# Side-chain changes in a nanobody against a bacterial DUF5615 protein

The target was a bacterial DUF5615 domain-containing protein, possibly a single domain of the full chain. The site spanned several strands, neighbouring helices and a loop near the C-terminus, mixing arginines with hydrophobic side chains.

Target sequence: MKALLDMPVSVVLLDVLRTYGYEGVHAYQIGKERAPDRELLEIARREERVIITADLDFPRLLVLSGAEKPGVILFRGGNYSDREMSRLLERVLEEVPPDILECSICVVDRKRIRITRLPVGHKSR

Starting nanobody: EVQLVESGGGVVQPGGSLRLSCAASGFDVEDATMYWYRQAAGIERELIATIFDEELPVYVDSVKGRFTISRDNSENTMYLQMNSLRAEDTGLYYCARDGGTYDNEYYWGQGTLVTVSS

Modelled complex:
């Protein structure tokens, strides 16, 4: 699994990813500290990266576009310290297979992890 | 057993309002991503609203500003408040829940009919 962290998310999460054998980059590291959310989505889609964020705009954009990727890990439920955010991410990486994370919106808070498969609003055929 | 039962459909004039309900059993509505779909005659079902949680509803452009998705966790029920109804809103309205982490198949209600007619 490869990940892209947006600006508000701590760079310490890169160390968590590395512990699981995953690659990650932070938007700051690739010169995208001021990039709009649509641009980050396109970079993540093109590079096959899961976005790690607390920004509600990413799930909204995925629903409206009907996109099948990128996957998103979304922190919800408060202002987390670096330590708390690291523990939440560790839970996600332990409990959810990377192939599911790559095609899902994964919402995580202190209580639960909730998976919504992409594309959102799967059409019955 | 997961079950979803829609209610609240009916006949209404253009510009009118209706509130649809989706009573859930076999799971807690607060633990799932849930959807409203509609189906006009001869057309595939279309997604119109999604609720991830109370702070993250998402609407398609054709209903945004007119429809509000919500839920009442104590009643285990999802709602769709429909205002400023138009003739093109006529159709069968379905609630749905995703299948979860490992299942691509959704759970569906039976549908409730909304007719907007002058």
């Amino acid at each position: 699994m490869k990940a892209l962290l947006d600006m508000p998310v701590s760079v310490v999460l890169l160390d968590v990813l590395r512990t699981y054998g995953y690659e990650g980059v932070h938007a700051y590291q690739i010169g995208k500290e001021r990039a709009p959310d649509r641009e980050l989505l396109e970079i993540a889609r093109r590079e096959e990266r899961v976005i790690i964020t607390a920004d509600l705009d990413f799930p909204r954009l995925l629903v409206l576009s009907g996109a099948e990727k990128p996957g998103v890990i979304l922190f919800r439920g408060g202002n987390y310290s670096d330590r708390e955010m690291s523990r939440l991410l560790e839970r996600v990486l332990e409990e959810v297979p990377p192939d599911i994370l790559e095609c899902s919106i994964c919402v995580v808070d202190r209580k639960r992890i909730r998976i919504t498969r992409l594309p959102v609003g799967h059409k019955s055929r | 057993e997961v079950q979803l039962v829609e209610s609240g459909g009916g006949v209404v004039q253009p510009g009118g309002s209706l509130r649809l309900s989706c009573a859930a059993s076999g799971f807690d509505v607060e633990d799932a991503t849930m959807y409203w779909y509609r189906q006009a005659a001869g057309i595939e079902r279309e997604l119109i609203a999604t609720i991830f949680d109370e702070e993250l509803p998402v609407y398609v452009d054709s209903v945004k500003g007119r429809f509000t998705i919500s839920r009442d966790n104590s009643e285990n029920t999802m709602y769709l408040q429909m205002n400023s109804l138009r003739a093109e809103d006529t159709g069968l309205y379905y609630c749905a829940r995703d299948g979860g982490t490992y299942d691509n198949e959704y759970y569906w209600g039976q549908g409730t009919l909304v007719t907007v007619s002058s």

Residues are numbered sequentially along each chain, not by an antibody scheme. However plausible they look, the structures and binding effects were all computed, never measured. Each mutant was made from the working design, the highest-ranked sequence up to that point.

## Glu30→Asp

Glu30→Asp, in CDR1, left the ranking about where it was. The glutamate had formed a salt bridge with target Arg112, and the shorter aspartate kept it while adding a backbone hydrogen bond to the same residue. Elsewhere, binder Lys64 came near the like charge of target Arg60. Either acid seemed to serve, and the starting sequence remained the working design.

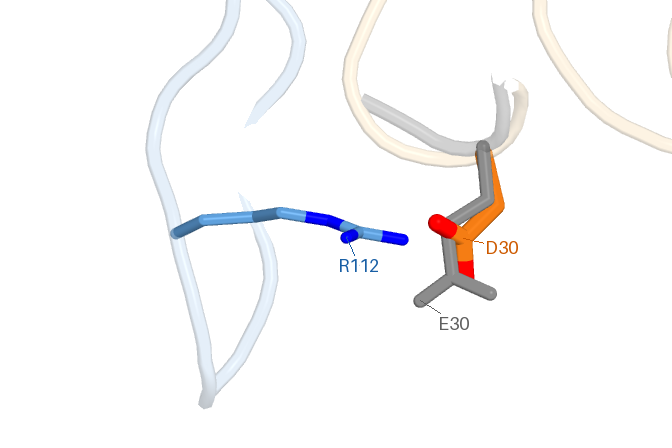
Glu30→Asp beside target Arg112, with the old side chain in gray, the new one in orange and target residues in blue. Throughout, dashed lines are the polar contacts of just the one model drawn; only those that persist from model to model count as bonds in the text.

## Thr33→Glu

The predicted effect of Thr33→Glu was strongly negative. This CDR1 threonine had rested against target Thr116 and hydrogen-bonded to it. The mutant could not be placed reliably on the target, so there were no new contacts to read, but a longer, charged side chain probably fitted poorly in so close a contact. The threonine stayed.

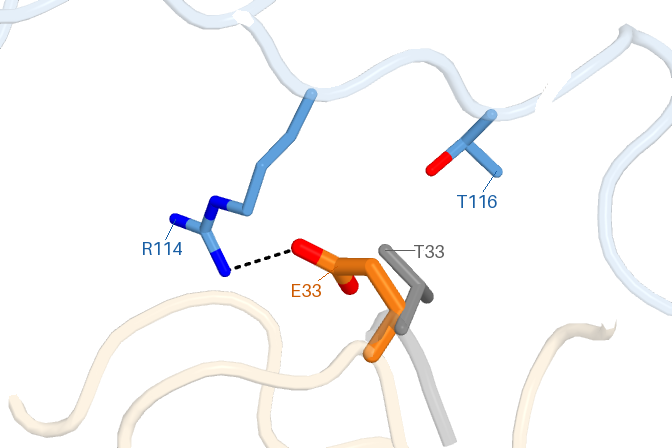
Thr33→Glu with target Arg114 and Thr116.

## Thr33→Asn and Gly100→Ile

Pairing Thr33→Asn with Gly100→Ile in CDR3 made no appreciable difference to the ranking. Asparagine preserved the hydrogen bond to target Thr116 and leaned on target Arg114, suggesting that a compact, neutral polar residue suited position 33. The glycine had grazed target Arg117, while the isoleucine found no consistent partner. Other contacts were traded: binder Tyr35 gained a hydrogen bond to target Thr116, for example, and binder Tyr106 lost one to target Gly121. Neither change was kept.

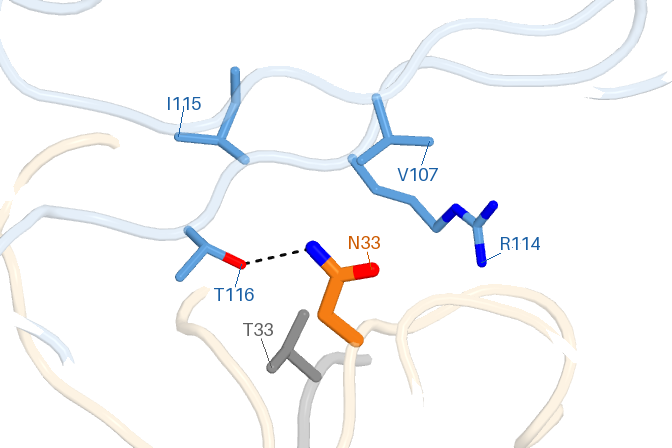
Thr33→Asn among target Val107, Arg114, Ile115 and Thr116.

## Phe52→His and Leu56→Trp

The CDR2 mutant carrying Phe52→His and Leu56→Trp ranked far lower. Binder Phe52 had covered a largely hydrophobic patch of target Val63, Ile105, Thr116 and Val120, while binder Leu56 lay against the target's own Leu56 and Pro59. No trustworthy arrangement of the mutant complex emerged. Histidine may have been too polar for the patch, or tryptophan too bulky for the leucine's place, and both were discarded.

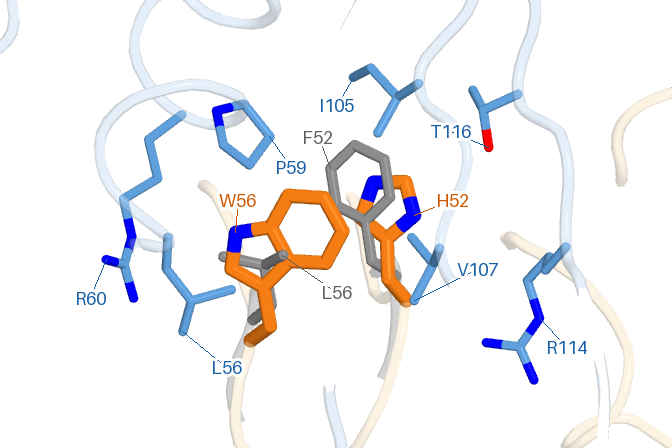
Phe52→His and Leu56→Trp with target residues including Leu56, Pro59, Ile105 and Thr116.

## Asp31→Tyr and Phe52→Gln

Predicted affinity fell sharply with Asp31→Tyr and Phe52→Gln. The first change removed the CDR1 acid that had paired with target Arg112, and the second replaced the ring on the hydrophobic patch with a polar amide. Again the binding geometry was too uncertain to interpret. Either loss could have mattered, and the working design stayed as it was.

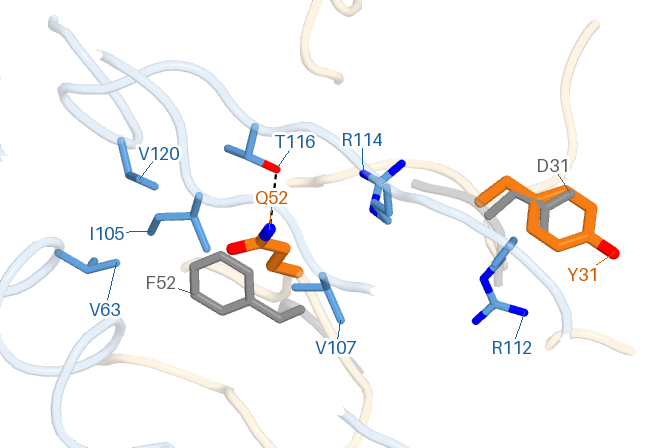
Asp31→Tyr and Phe52→Gln with target residues including Val63, Ile105, Arg112 and Val120.

## Asn104→Arg

Asn104→Arg, in CDR3, ranked higher and gave a new working design. The asparagine had only brushed target Arg117 and His122. The arginine sat close to Arg117, ordinarily an unfavorable meeting of like charges, while binder Asp98 gained a contact with target Thr116. That added packing may have helped, and arginines can stack despite their charge, but the contacts did not clearly explain the gain.

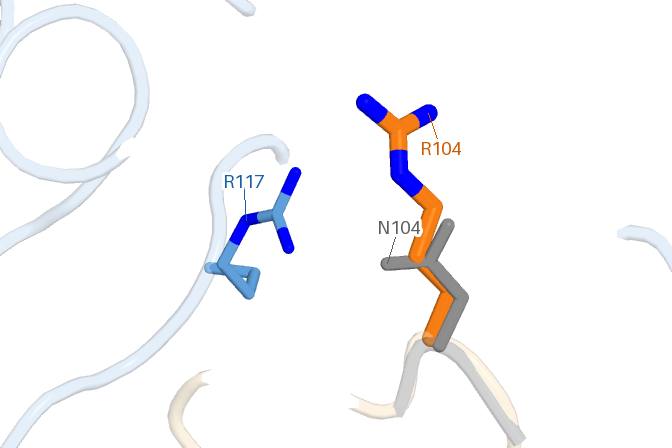
Asn104→Arg next to target Arg117.

## Phe52→Pro

With Phe52→Pro, the nanobody was expected to be a weaker binder. Proline retained the backbone hydrogen bond to target Arg114 and the contact with Thr116, but gave up the ring's contacts with target Pro59, Val63 and Ile105. Binder Val58 also came away from target Arg60 and Leu64, and new contacts elsewhere evidently did not compensate. As a single change, this was the cleanest evidence for the phenylalanine, probably because it reached across the patch. Phe52 was retained.

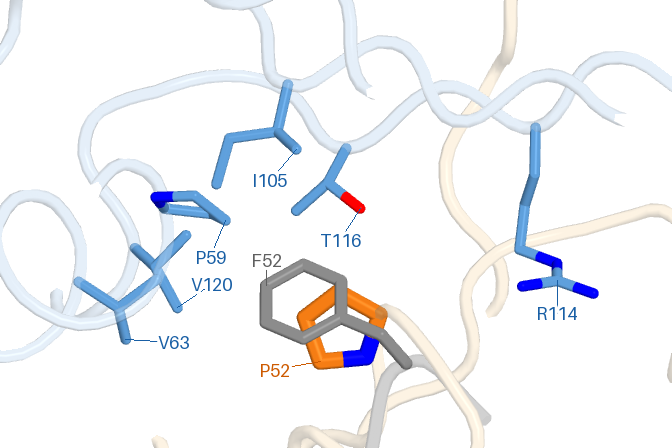
Phe52→Pro facing target Pro59, Val63, Ile105, Arg114, Thr116 and Val120.

## Glu55→Asp and Gly100→Tyr

The combination of Glu55→Asp and Gly100→Tyr was inferior by the score and was dropped. In CDR2, aspartate maintained the glutamate's salt bridge with target Arg76. In CDR3, tyrosine made no lasting contact where glycine had skimmed target Ile115 and Arg117, and binder Asp98 lost its contact with target Thr116. A large ring may have disturbed the loop, although a cost from the shorter acid could not be excluded.

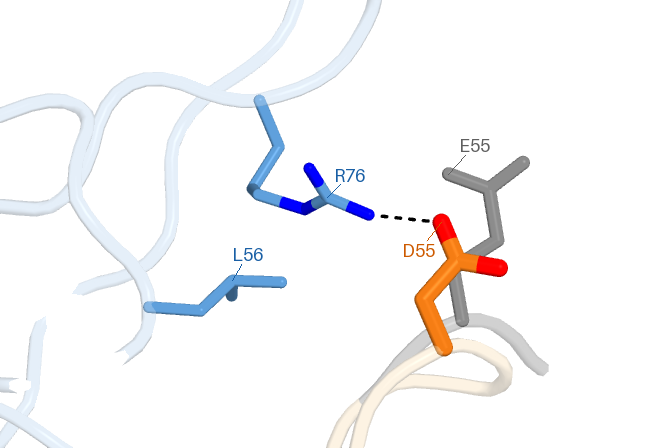
Glu55→Asp with target Leu56 and Arg76.

## Asp31→Ile and Glu55→Phe

Asp31→Ile together with Glu55→Phe had a negative predicted effect. Isoleucine still touched target Arg112 but could not form the salt bridge, and phenylalanine exchanged the bridge to target Arg76 for a glancing contact. Binder Asp53 gained a bridge to target Arg114 while approaching the like charge of target Asp109, and CDR3 lost packing against target Ile115 and Thr116. Hydrophobic residues seemed poor substitutes for this pair of acids, which both stayed.

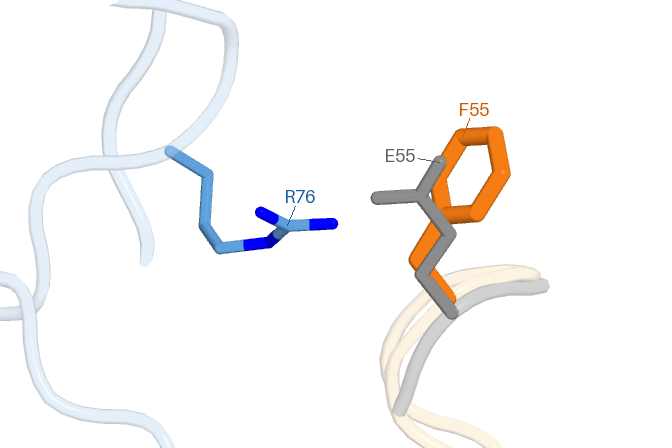
Glu55→Phe beside target Arg76.

## Asp53→Leu and Tyr106→Arg

The mutant with Asp53→Leu and Tyr106→Arg ranked lower. In CDR2, leucine lay against target Arg76 and Val107, where aspartate had formed a salt bridge with Arg76. In CDR3, tyrosine had rested on target Gly121 and His122 and hydrogen-bonded to their backbone; arginine instead met target Lys123, another positive charge. Each change sacrificed a polar interaction, so either might have been responsible, and neither went forward.

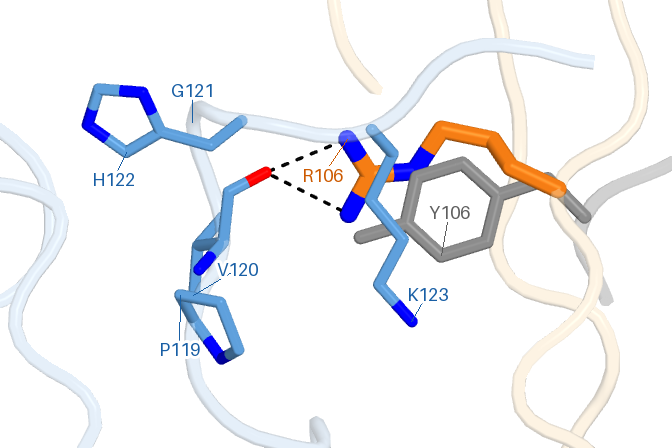
Tyr106→Arg along the target segment from Pro119 to Lys123.

## Asp31→Gly and Tyr59→Phe

Predicted affinity fell when Asp31→Gly was combined with Tyr59→Phe. Glycine lost the salt bridge to target Arg112, whereas CDR2 position 59 hardly reached target Leu64 with either ring. Binder Asp98 also lost its packing, and relief of the like-charge approach between binder Arg71 and target Arg114 was apparently not enough to compensate. The missing acid was the likelier cause, though it was not tested alone. The mutant was set aside.

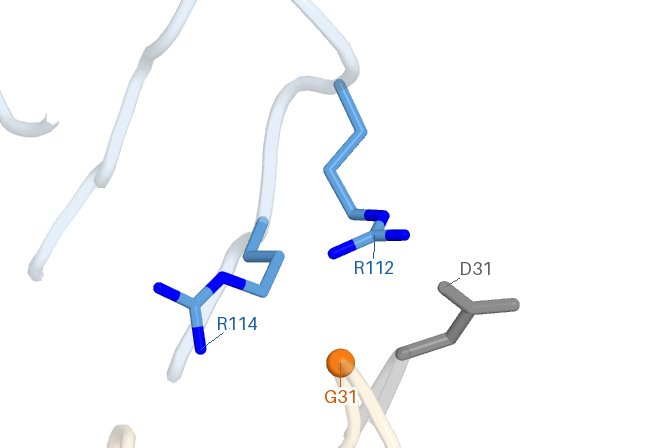
Asp31→Gly near target Arg112 and Arg114.

## Ala32→Tyr and Asp103→Thr

Ala32→Tyr with Asp103→Thr was superior by the score, and both changes entered the working design. In CDR1, tyrosine made only marginal contact with target Arg114, as alanine had. In CDR3, threonine just reached target Arg117, where aspartate had lacked a regular partner. These small differences did not account for the gain or show which change supplied it.

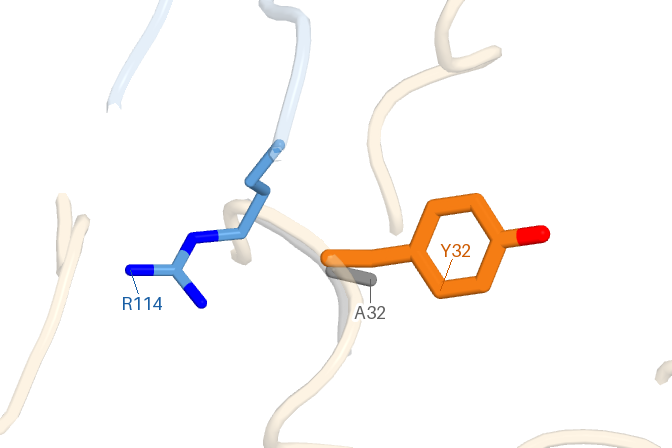
Ala32→Tyr beside target Arg114.

## Pro57→Glu and Gly100→Trp

Pro57→Glu and Gly100→Trp produced a mutant that ranked far lower. CDR2 position 57 stayed at the fringe of target Arg60, with no salt bridge despite the new acid. Tryptophan found no stable contact in place of the glycine's light touch on target Ile115 and Arg117, and binder Phe52 lost contact with target Pro59. That was little to explain so large a fall. An aromatic residue at binder position 100 may again have strained CDR3, though isoleucine had been tolerated there. Both changes were rejected.

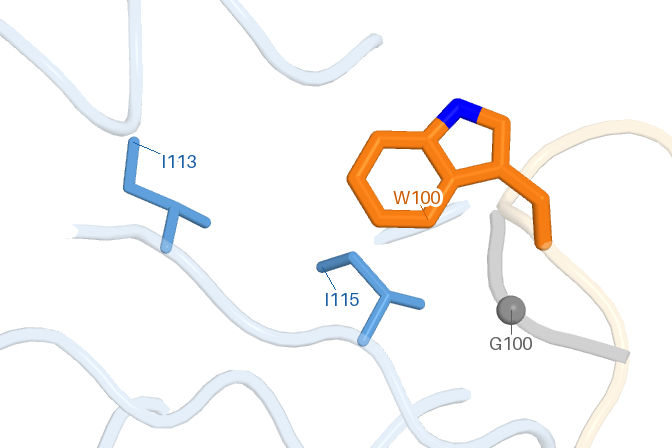
Gly100→Trp with target Ile113 and Ile115.

## Thr101→Asp

Thr101→Asp was expected to give a weaker binder and was not adopted. This CDR3 threonine had nestled against target Ile100 and Ile115 and made a backbone hydrogen bond to target Arg117. Aspartate kept only faint contacts, although neighbouring binder Tyr102 took over the bond to Arg117. Binder Glu30 also lost its backbone bond to target Arg114. A carboxylate was presumably ill suited to a surface made of isoleucines.

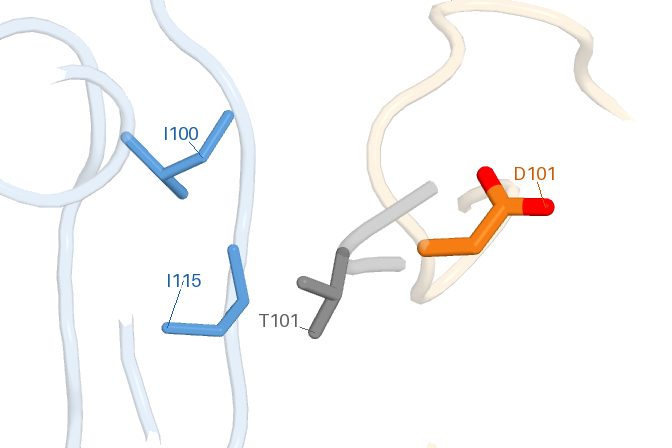
Thr101→Asp facing target Ile100 and Ile115.

## Pro57→Lys and Thr101→Ile

Predicted affinity rose with Pro57→Lys and Thr101→Ile, and this mutant became the working design. Lysine, like proline, scarcely met target Arg60, and binder Phe52 lost its contact with target Pro59. Isoleucine kept the threonine's packing against target Ile100 and Ile115 and its backbone bond to Arg117. A fully nonpolar side chain probably matched that surface better, consistent with the aspartate result, but the lysine may also have contributed.

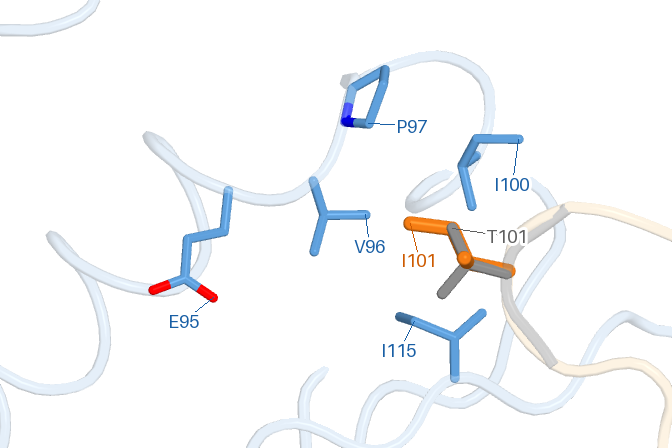
Thr101→Ile among target Glu95, Val96, Pro97, Ile100 and Ile115.

## Glu30→Asp and Gly99→Ala

The predicted effect of Glu30→Asp with Gly99→Ala was negative, so the working design stood. Aspartate preserved the salt bridge to target Arg112 and the backbone bond to Arg114, and CDR3 position 99 had no persistent target contact before or after. However, binder Asp98 and Arg104 lost their packing against target Thr116 and Arg117, respectively, while binder Tyr102 gained a contact with target Ile100. Since Glu30→Asp alone had been neutral in the starting sequence, a shift in CDR3 caused by the alanine seemed the more likely explanation.

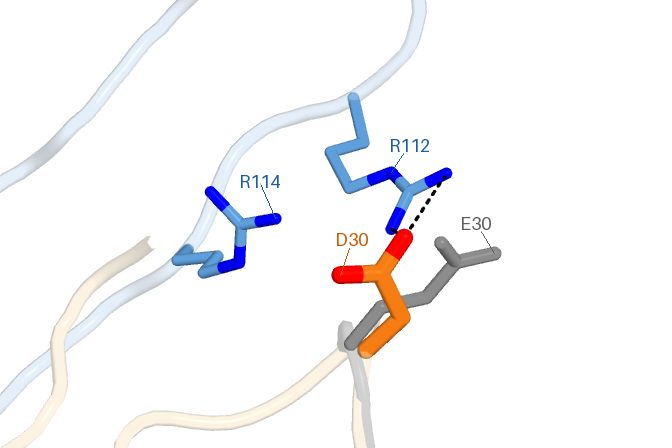
Glu30→Asp with target Arg112 and Arg114.

## The final design and what the target wanted

The best design overall carried Ala32→Tyr, Pro57→Lys, Thr101→Ile, Asp103→Thr and Asn104→Arg. It ranked far higher than the start, and its interface was predicted with confidence.

Final nanobody: EVQLVESGGGVVQPGGSLRLSCAASGFDVEDYTMYWYRQAAGIERELIATIFDEELKVYVDSVKGRFTISRDNSENTMYLQMNSLRAEDTGLYYCARDGGIYTREYYWGQGTLVTVSS

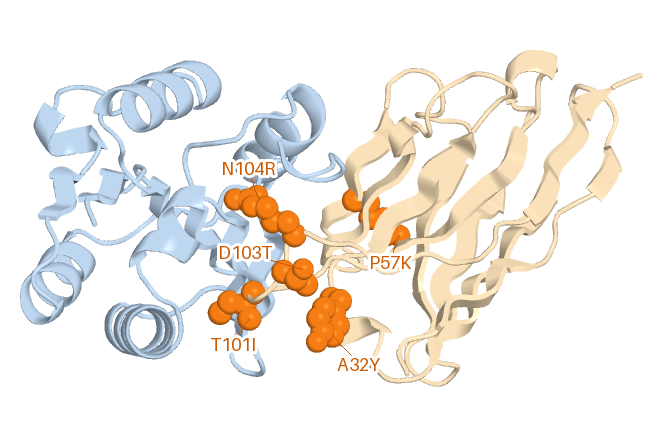
The whole final complex, with the target in pale blue, the binder in pale orange and the side chains that differ from the start as orange spheres.

The predictions favored a binder with acids at positions 30 and 31 facing target Arg112, and at 53 and 55 facing target Arg76. They also favored nonpolar packing: binder Phe52 on target Val63, Ile105 and Thr116, binder Leu56 and Val58 along the helical surface around target Arg60, and binder Ile101 against target Ile100 and Ile115. Binder position 33 suited a small, neutral hydrogen-bonding partner for target Thr116, while binder Tyr37 and Tyr106 held the backbone of target Gly121. Binder Arg104, the only gain isolated as a single change, ended up lying against target Arg117 and hydrogen-bonding to the backbone of target Leu118, so like charges alone were no reason to dismiss a change.

On the binder, the predictions disfavored an acid at 33 or 101 and the loss of the phenylalanine at 52. Less certainly, because the evidence came from paired changes, they argued against removing the acids at 31, 53 and 55, putting arginine at 106, or replacing Gly99 with alanine or Gly100 with a large aromatic residue.